# Mutating an antibody Fv against an Enterobacterales cytoplasmic protein

The target was a cytoplasmic protein from Enterobacterales.

Target sequence, possibly a single domain: MTTHNTVPEYYNLESVYDERINPLMQQIIAICREHYMPMVASFAYENCEEKGHCYCTTALTFEGRHIKEFAEATSVIRGDPLFSAFTVMAGVKGQ

Starting Fv, with heavy (H:) and light (L:) chains each numbered sequentially: VH: EVQLQQSGAELVRPGASVKLSCTASGFDITYYEMHWVKQRPEQGLEWIGRIIPARGSARYAPKFQDKATITADTSSNTAYLQLSSLTSEDTAVYYCTRLDYYDAEYDHYWGQGTTLTVSS VL: DIQMTQTTSSLSASLGDRVTISCRASQDIYSVLNWYQQKPDGTVKLLIYYAKQLESGVPSRFSGSGSGTDYSLTISNLEQEDIATYFCQQTLRFPFTFGGGTKLEIK

This is the structural model for those sequences.
Amino acid sequence: MTTHNTVPEYYNLESVYDERINPLMQQIIAICREHYMPMVASFAYENCEEKGHCYCTTALTFEGRHIKEFAEATSVIRGDPLFSAFTVMAGVKGQ
Amino acid sequence: EVQLQQSGAELVRPGASVKLSCTASGFDITYYEMHWVKQRPEQGLEWIGRIIPARGSARYAPKFQDKATITADTSSNTAYLQLSSLTSEDTAVYYCTRLDYYDAEYDHYWGQGTTLTVSS
Amino acid sequence: DIQMTQTTSSLSASLGDRVTISCRASQDIYSVLNWYQQKPDGTVKLLIYYAKQLESGVPSRFSGSGSGTDYSLTISNLEQEDIATYFCQQTLRFPFTFGGGTKLEIK
């Protein structure tokens, strides 16, 4: 067990995501769209005791470059069978 | 088919408040961000703010921080824009949008706009 | 805030012409820029996203270019239906600011 650097279970880093991560992500997305590079990224920017995790998820797919595992991962994170990207998802406490 | 249906035109007096609505069909707003945009005659478009309906988390442009309140009702699939302490500067057309930043189909939808007139 | 500037507020051109509408950002926006068309009836439609990507259903005579702080929308072979006001918008950082618009008229 580490004796220092204990991190809280509940947090809200939405401002860090919006101000520091999102501009970097927009640049990554622009490059991936330009080159038709499939990707998936997900950031758990909040864990709220009442509602659980909030994710910002980005998934890019292109005709002829569908990645089954990326679609499946996105569905698990989103909790619904339809593929979506860059969607804020709410979790359930204790998931 | 994705549609954003906005409430009808409003004529209101200075000092009042108004609440504009934007009802989505063809998609579930809990999976998206909903944005509001203001347009005055002969002026450009101004971004007011956005809401993440799944969390009720709203963010505003500084100019609108004390003017606008953005809310959502997920059970009715509707986003709202409330404007307070109305003045003639609030006379404008207000649009709701679903702004997506992702995937190859980068879908972006605008409502038809709601005209607000603030007049004595 | 990132300021978006469209220095040309109105533009007249003839059918069949090629027109270019400019947009400048006050800082690098890394091609995170949209172009919109607003018809005279108020209808707004996305044309271009990420500076160069053509939205589904938009005619190929529309194209976007640029990088860094300088961006352009080009309309080739101008048609009557292209009478509209054109806006750029950056979506890199809140607030998501728009350019002032360029009104296109057919002479």

All structures and binding outcomes here were predicted by computation, and none was measured in an experiment.

## 1. H:Tyr31Arg

H:Tyr31Arg, in CDR-H1, had a positive predicted effect. The tyrosine had only grazed target Arg78 and Thr87, and the arginine lay close to target Arg78. Neighbouring positive charges normally repel, so the contacts did not explain the gain. This variant became the running best.

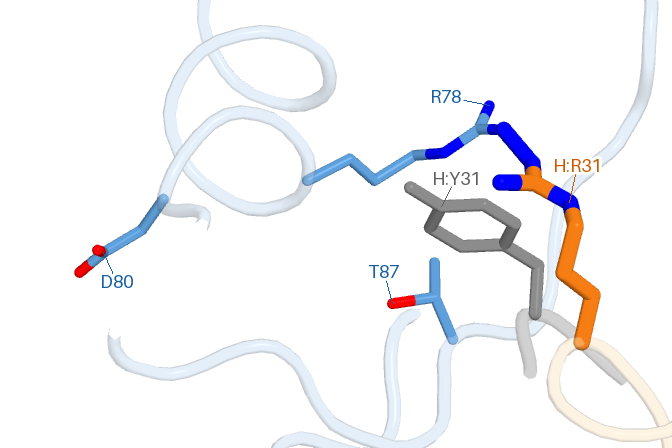
H:Tyr31Arg near target Arg78, Asp80 and Thr87, with the old side chain gray, the new one orange and target residues blue. Here and below, any dashes link polar atoms that lie close in one sampled model; some don't hold up in repeat predictions, and the text doesn't count them.

## 2. H:Arg55Trp and H:Arg59Lys

With H:Arg55Trp and H:Arg59Lys in CDR-H2, the Fv was far less likely to bind, by the model. H:Arg55 had formed a salt bridge with target Glu46, lain against Lys51 and Cys54, and hydrogen-bonded to the Gly52 backbone. H:Arg59 had paired with target Asp18 and Glu19.

The variant could not be placed reliably and was dropped. Tryptophan lacks arginine's charge, and lysine spans neighbouring carboxylates less readily, so either mutation could have been responsible.

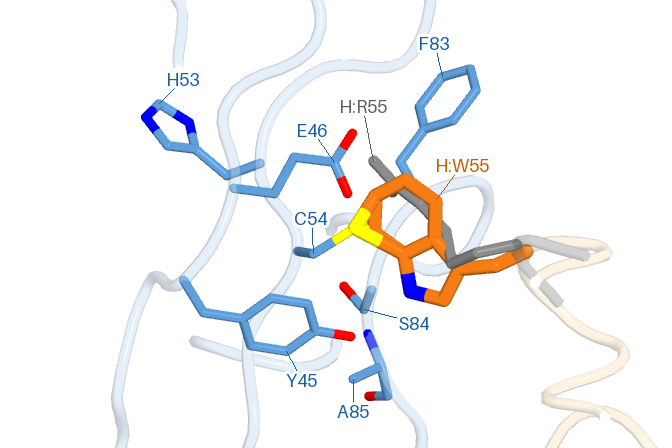
H:Arg55Trp, with target residues including Tyr45, Glu46, His53 and Cys54.

## 3. L:Glu55Gln

By the score, L:Glu55Gln in CDR-L2 was about level with the running best. Neither side chain made a lasting contact with the target, although the binding pose shifted. The charge here appeared to matter little, and the glutamate stayed.

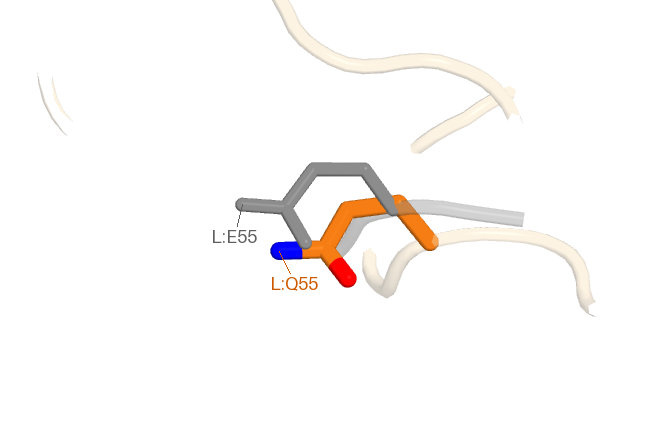
L:Glu55Gln, with no target residue near enough to be drawn.

## 4. H:Tyr101Glu and H:Tyr102Ser

The predicted effect of H:Tyr101Glu with H:Tyr102Ser, both in CDR-H3, was roughly neutral. H:Tyr101 had hydrogen-bonded through its backbone to target Gln26, while H:Tyr102 had rested on target Val88. In an altered pose, the glutamate only brushed target Arg33 and the serine found no consistent partner. Both rings seemed dispensable at this stage, but the mutations were not kept.

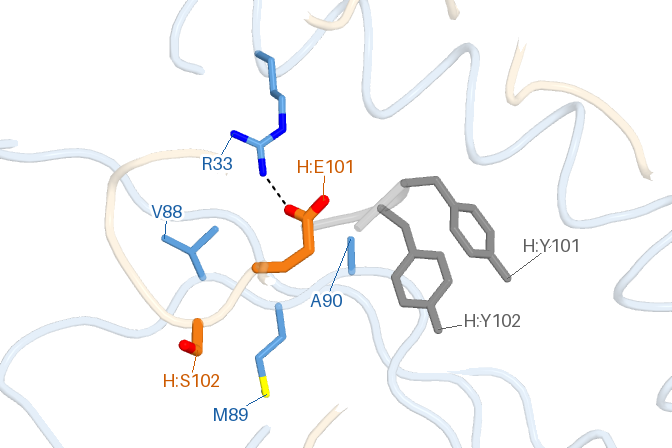
H:Tyr101Glu and H:Tyr102Ser near target Arg33, Val88, Met89 and Ala90, with the old binder laid onto the new pose.

## 5. H:Glu33Ile and L:Phe94His

H:Glu33Ile in CDR-H1 and L:Phe94His in CDR-L3 were together predicted to destabilize the complex severely. H:Glu33 had made no persistent target contact, whereas L:Phe94 had leaned against target Asp18. No dependable pose emerged, and the running best stood. The smaller, more polar histidine may have packed poorly, or the glutamate may have supported the binder's own loops.

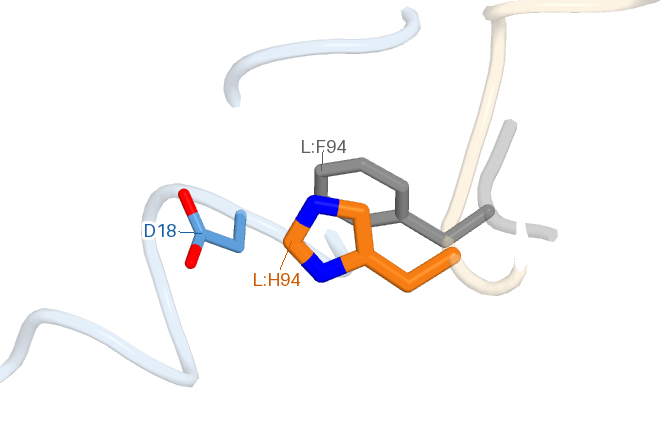
L:Phe94His beside target Asp18.

## 6. H:Ala104Met

H:Ala104Met, in CDR-H3, left the Fv about as likely to bind as before, by the model. The alanine's backbone had hydrogen-bonded to target Arg33, while the methionine merely skimmed target Thr61 and Gly91. The pose moved, and H:Arg55 lost its hydrogen bond to the backbone of target Gly52. The longer side chain apparently found no pocket to fill, and alanine was retained.

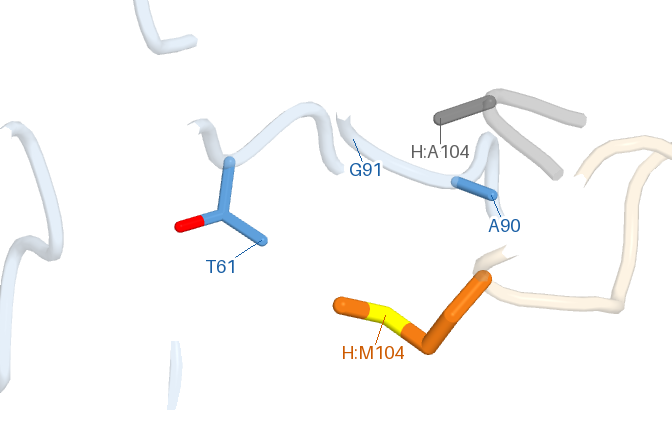
H:Ala104Met near target Thr61, Ala90 and Gly91, with the old binder superposed on the new pose.

## 7. H:Tyr32Val and L:Tyr50His

The variant carrying H:Tyr32Val in CDR-H1 and L:Tyr50His in CDR-L2 was inferior by the score. H:Tyr32 had no regular partner on the target, but L:Tyr50 had hydrogen-bonded to target Gln26 and covered Ile29, Ala30 and Arg33 along a helix.

The variant's placement was uncertain, and it was discarded. Histidine probably could not match tyrosine's reach and surface, though an indirect effect of the valine could not be excluded.

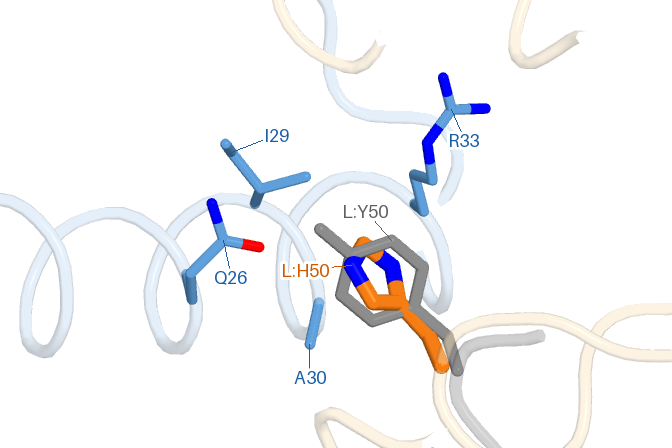
L:Tyr50His with target Gln26, Ile29, Ala30 and Arg33.

## 8. L:Ser31Lys and L:Lys52Phe

Combining L:Ser31Lys in CDR-L1 with L:Lys52Phe in CDR-L2 was predicted to stabilize the complex. Neither original residue had engaged the target steadily. After a shift in pose, L:Lys31 formed a salt bridge with target Glu34, and L:Phe52 lay against the same residue.

A glutamate offers both a charged tip and a short hydrocarbon stem, which may explain why an amine and a ring suited it. Both mutations entered the running best.

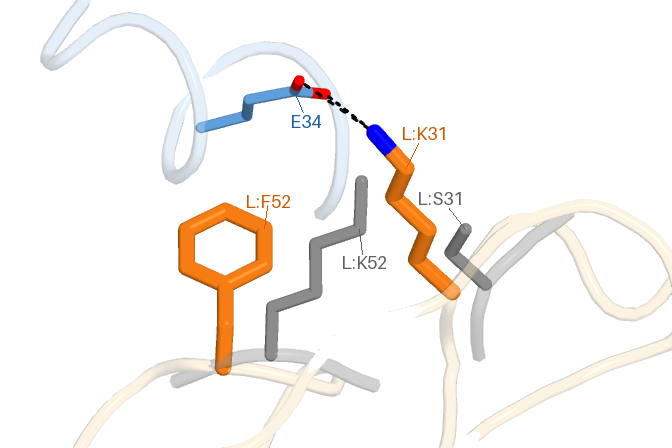
L:Ser31Lys and L:Lys52Phe with target Glu34.

## 9. H:Ile52Leu and L:Thr91Asp

For H:Ile52Leu in CDR-H2 with L:Thr91Asp in CDR-L3, the predicted effect was strongly negative. H:Ile52 had made only glancing contact with target Glu14, as had L:Thr91 with target Gln26. Such light contacts did not explain why the variant lacked a credible pose. One possibility was the cost of partly burying an aspartate. Neither mutation was carried forward.

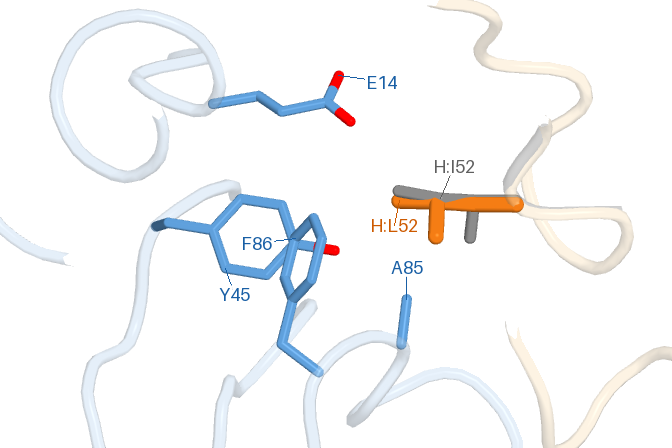
H:Ile52Leu near target Glu14, Tyr45, Ala85 and Phe86, with the variant laid onto the earlier design's pose.

## 10. H:Arg55Gly and L:Leu92Lys

H:Arg55Gly in CDR-H2 and L:Leu92Lys in CDR-L3 gave a variant far inferior by the score. H:Arg55 had paired with target Glu46, packed against Lys51 and Cys54, and bonded to the His53 backbone. L:Leu92 had sat on target Pro23.

The model found no convincing arrangement, and the running best was unchanged. Glycine removed a well-connected side chain, while lysine put a charge at a nonpolar contact, and either could have accounted for the loss.

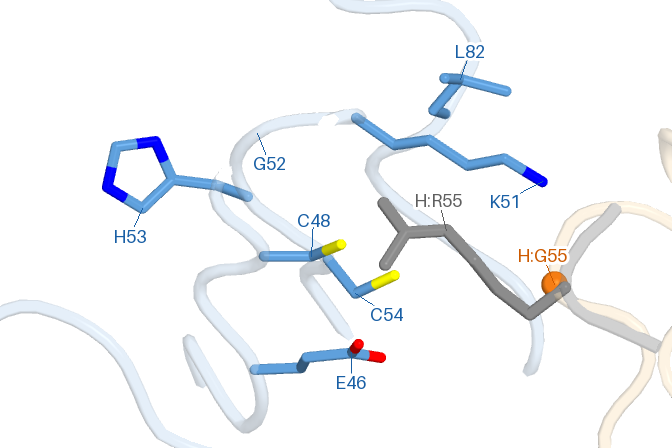
H:Arg55Gly overlaid on the earlier design's pose, with target residues including Glu46, Lys51, His53 and Cys54.

## 11. L:Tyr30Arg and L:Val32Tyr

By the model, the CDR-L1 mutations L:Tyr30Arg and L:Val32Tyr made binding much less likely. L:Tyr30 had rested against target Gln27, and L:Val32 against target Gln26. The variant had no trustworthy pose and was set aside. Tyrosine may have been too bulky for the valine's place against the helix, or flexible arginine a poor substitute for an aromatic ring.

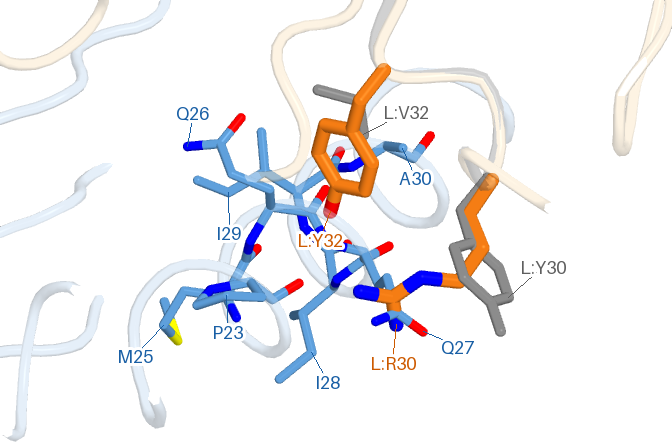
L:Tyr30Arg and L:Val32Tyr overlaid on the earlier design's pose, with target residues including Pro23, Gln26, Gln27 and Ala30.

## 12. L:Lys31Arg

L:Lys31Arg, in CDR-L1, was predicted to destabilize the complex greatly. The lysine's salt bridge with target Glu34 gave way to a marginal contact, the pose shifted, and L:Phe52 lost its packing against that glutamate. Positive charge alone was evidently insufficient, perhaps because arginine's longer side chain and broader tip did not fit the same geometry. Lysine was kept.

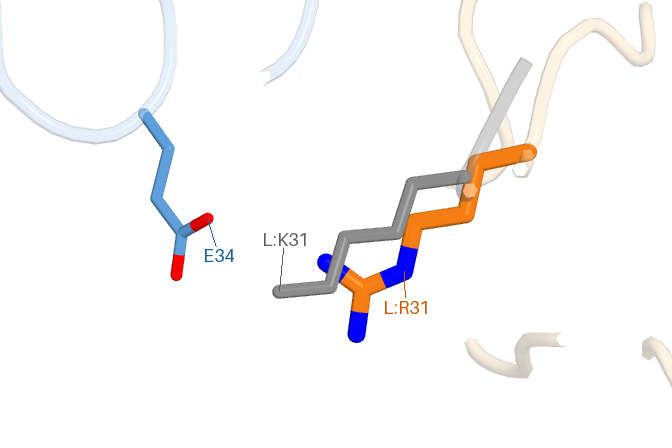
L:Lys31Arg beside target Glu34.

## 13. L:Phe52Lys

L:Phe52Lys, which restored the original CDR-L2 residue, had a large negative predicted effect. The ring had lain against target Glu34, and without it the Fv could not be positioned with confidence.

This reversion isolated one half of variant 8 and suggested that L:Lys31 had not produced that gain alone. A second lysine nearby might have repelled it, or the ring might have helped organize the loops. Phenylalanine stayed.

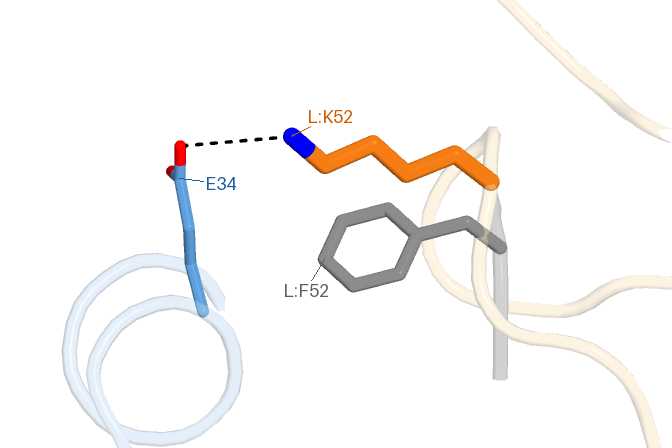
L:Phe52Lys beside target Glu34.

## 14. H:Ile52Trp and H:Tyr101His

H:Ile52Trp in CDR-H2 with H:Tyr101His in CDR-H3 scored about the same as the running best. Tryptophan, like isoleucine, scarcely reached target Glu14. Histidine hydrogen-bonded to and packed against target Gln26, which the tyrosine had only brushed, but L:Phe52 lost its contact with target Glu34. The gain and loss may have cancelled, and the variant was not adopted.

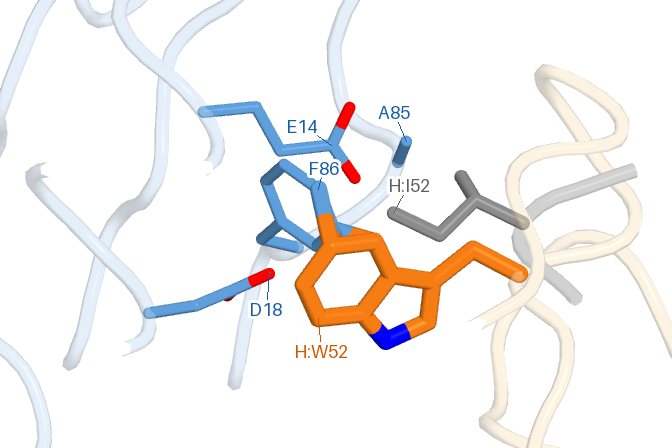
H:Ile52Trp with target Glu14, Asp18, Ala85 and Phe86.

## 15. H:Ile52Lys and L:Tyr30Phe

With H:Ile52Lys in CDR-H2 and L:Tyr30Phe in CDR-L1, the Fv was more likely to bind, by the model. Where isoleucine had hardly met target Glu14, lysine packed against it and formed salt bridges with both Glu14 and Asp18. L:Phe30 preserved the packing on target Gln27. Elsewhere, the H:Tyr102 backbone gained a hydrogen bond to target Thr58, and H:Ala104 settled against target Leu60.

Charge pairing at the acidic patch was a plausible reason, although neither mutation was tested alone. Both joined the running best.

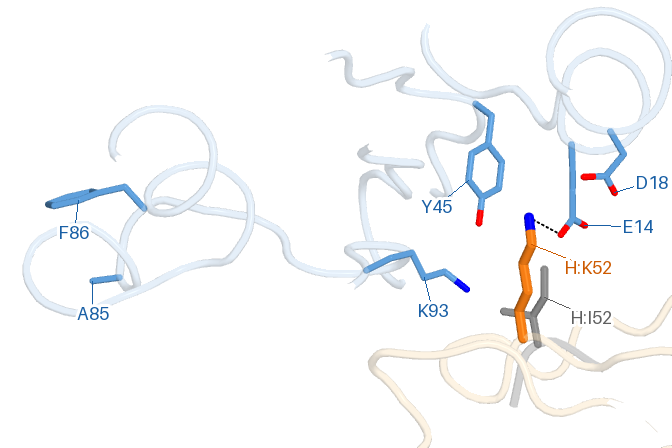
H:Ile52Lys, with target residues including Glu14, Asp18 and Tyr45.

## The final design and what the predictions favored

Variant 15 was the best overall and far superior to the start by the score. It carried H:Tyr31Arg, H:Ile52Lys, L:Tyr30Phe, L:Ser31Lys and L:Lys52Phe.

Final sequence: VH: EVQLQQSGAELVRPGASVKLSCTASGFDITRYEMHWVKQRPEQGLEWIGRIKPARGSARYAPKFQDKATITADTSSNTAYLQLSSLTSEDTAVYYCTRLDYYDAEYDHYWGQGTTLTVSS VL: DIQMTQTTSSLSASLGDRVTISCRASQDIFKVLNWYQQKPDGTVKLLIYYAFQLESGVPSRFSGSGSGTDYSLTISNLEQEDIATYFCQQTLRFPFTFGGGTKLEIK

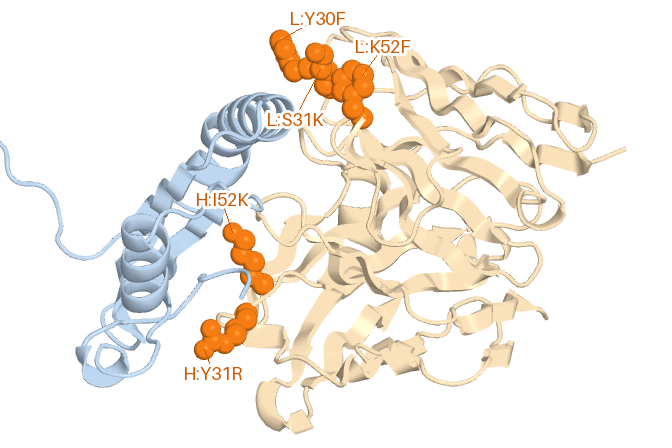
The whole final complex, with the target pale blue, the binder pale orange and side chains that differ from the start as orange spheres.

The predictions favored well-placed positive side chains facing the target's acidic residues. H:Arg50, H:Lys52 and H:Arg59 met the helical patch of target Glu14, Asp18 and Glu19, while H:Arg55 engaged target Glu46 and the nearby strand backbone. Opposite target Glu34, L:Lys31 was strongly preferred to arginine.

Along the target helix from Pro23 to Arg33, the model favored aromatic and aliphatic side chains at L:Phe30, L:Val32, L:Tyr50 and L:Leu92, with L:Phe94 covering target Asp18. L:Phe52 was preferred to lysine, although its contact did not persist in the final interface. CDR-H3 contributed backbone hydrogen bonds and a salt bridge from H:Asp103 to target Arg78, and it tolerated the mutations tried at positions 101, 102 and 104.

The predictions argued against replacing H:Arg55, shrinking L:Tyr50 or L:Phe94, and adding charge or bulk at the light chain's packing positions, though these warnings all came from paired mutations.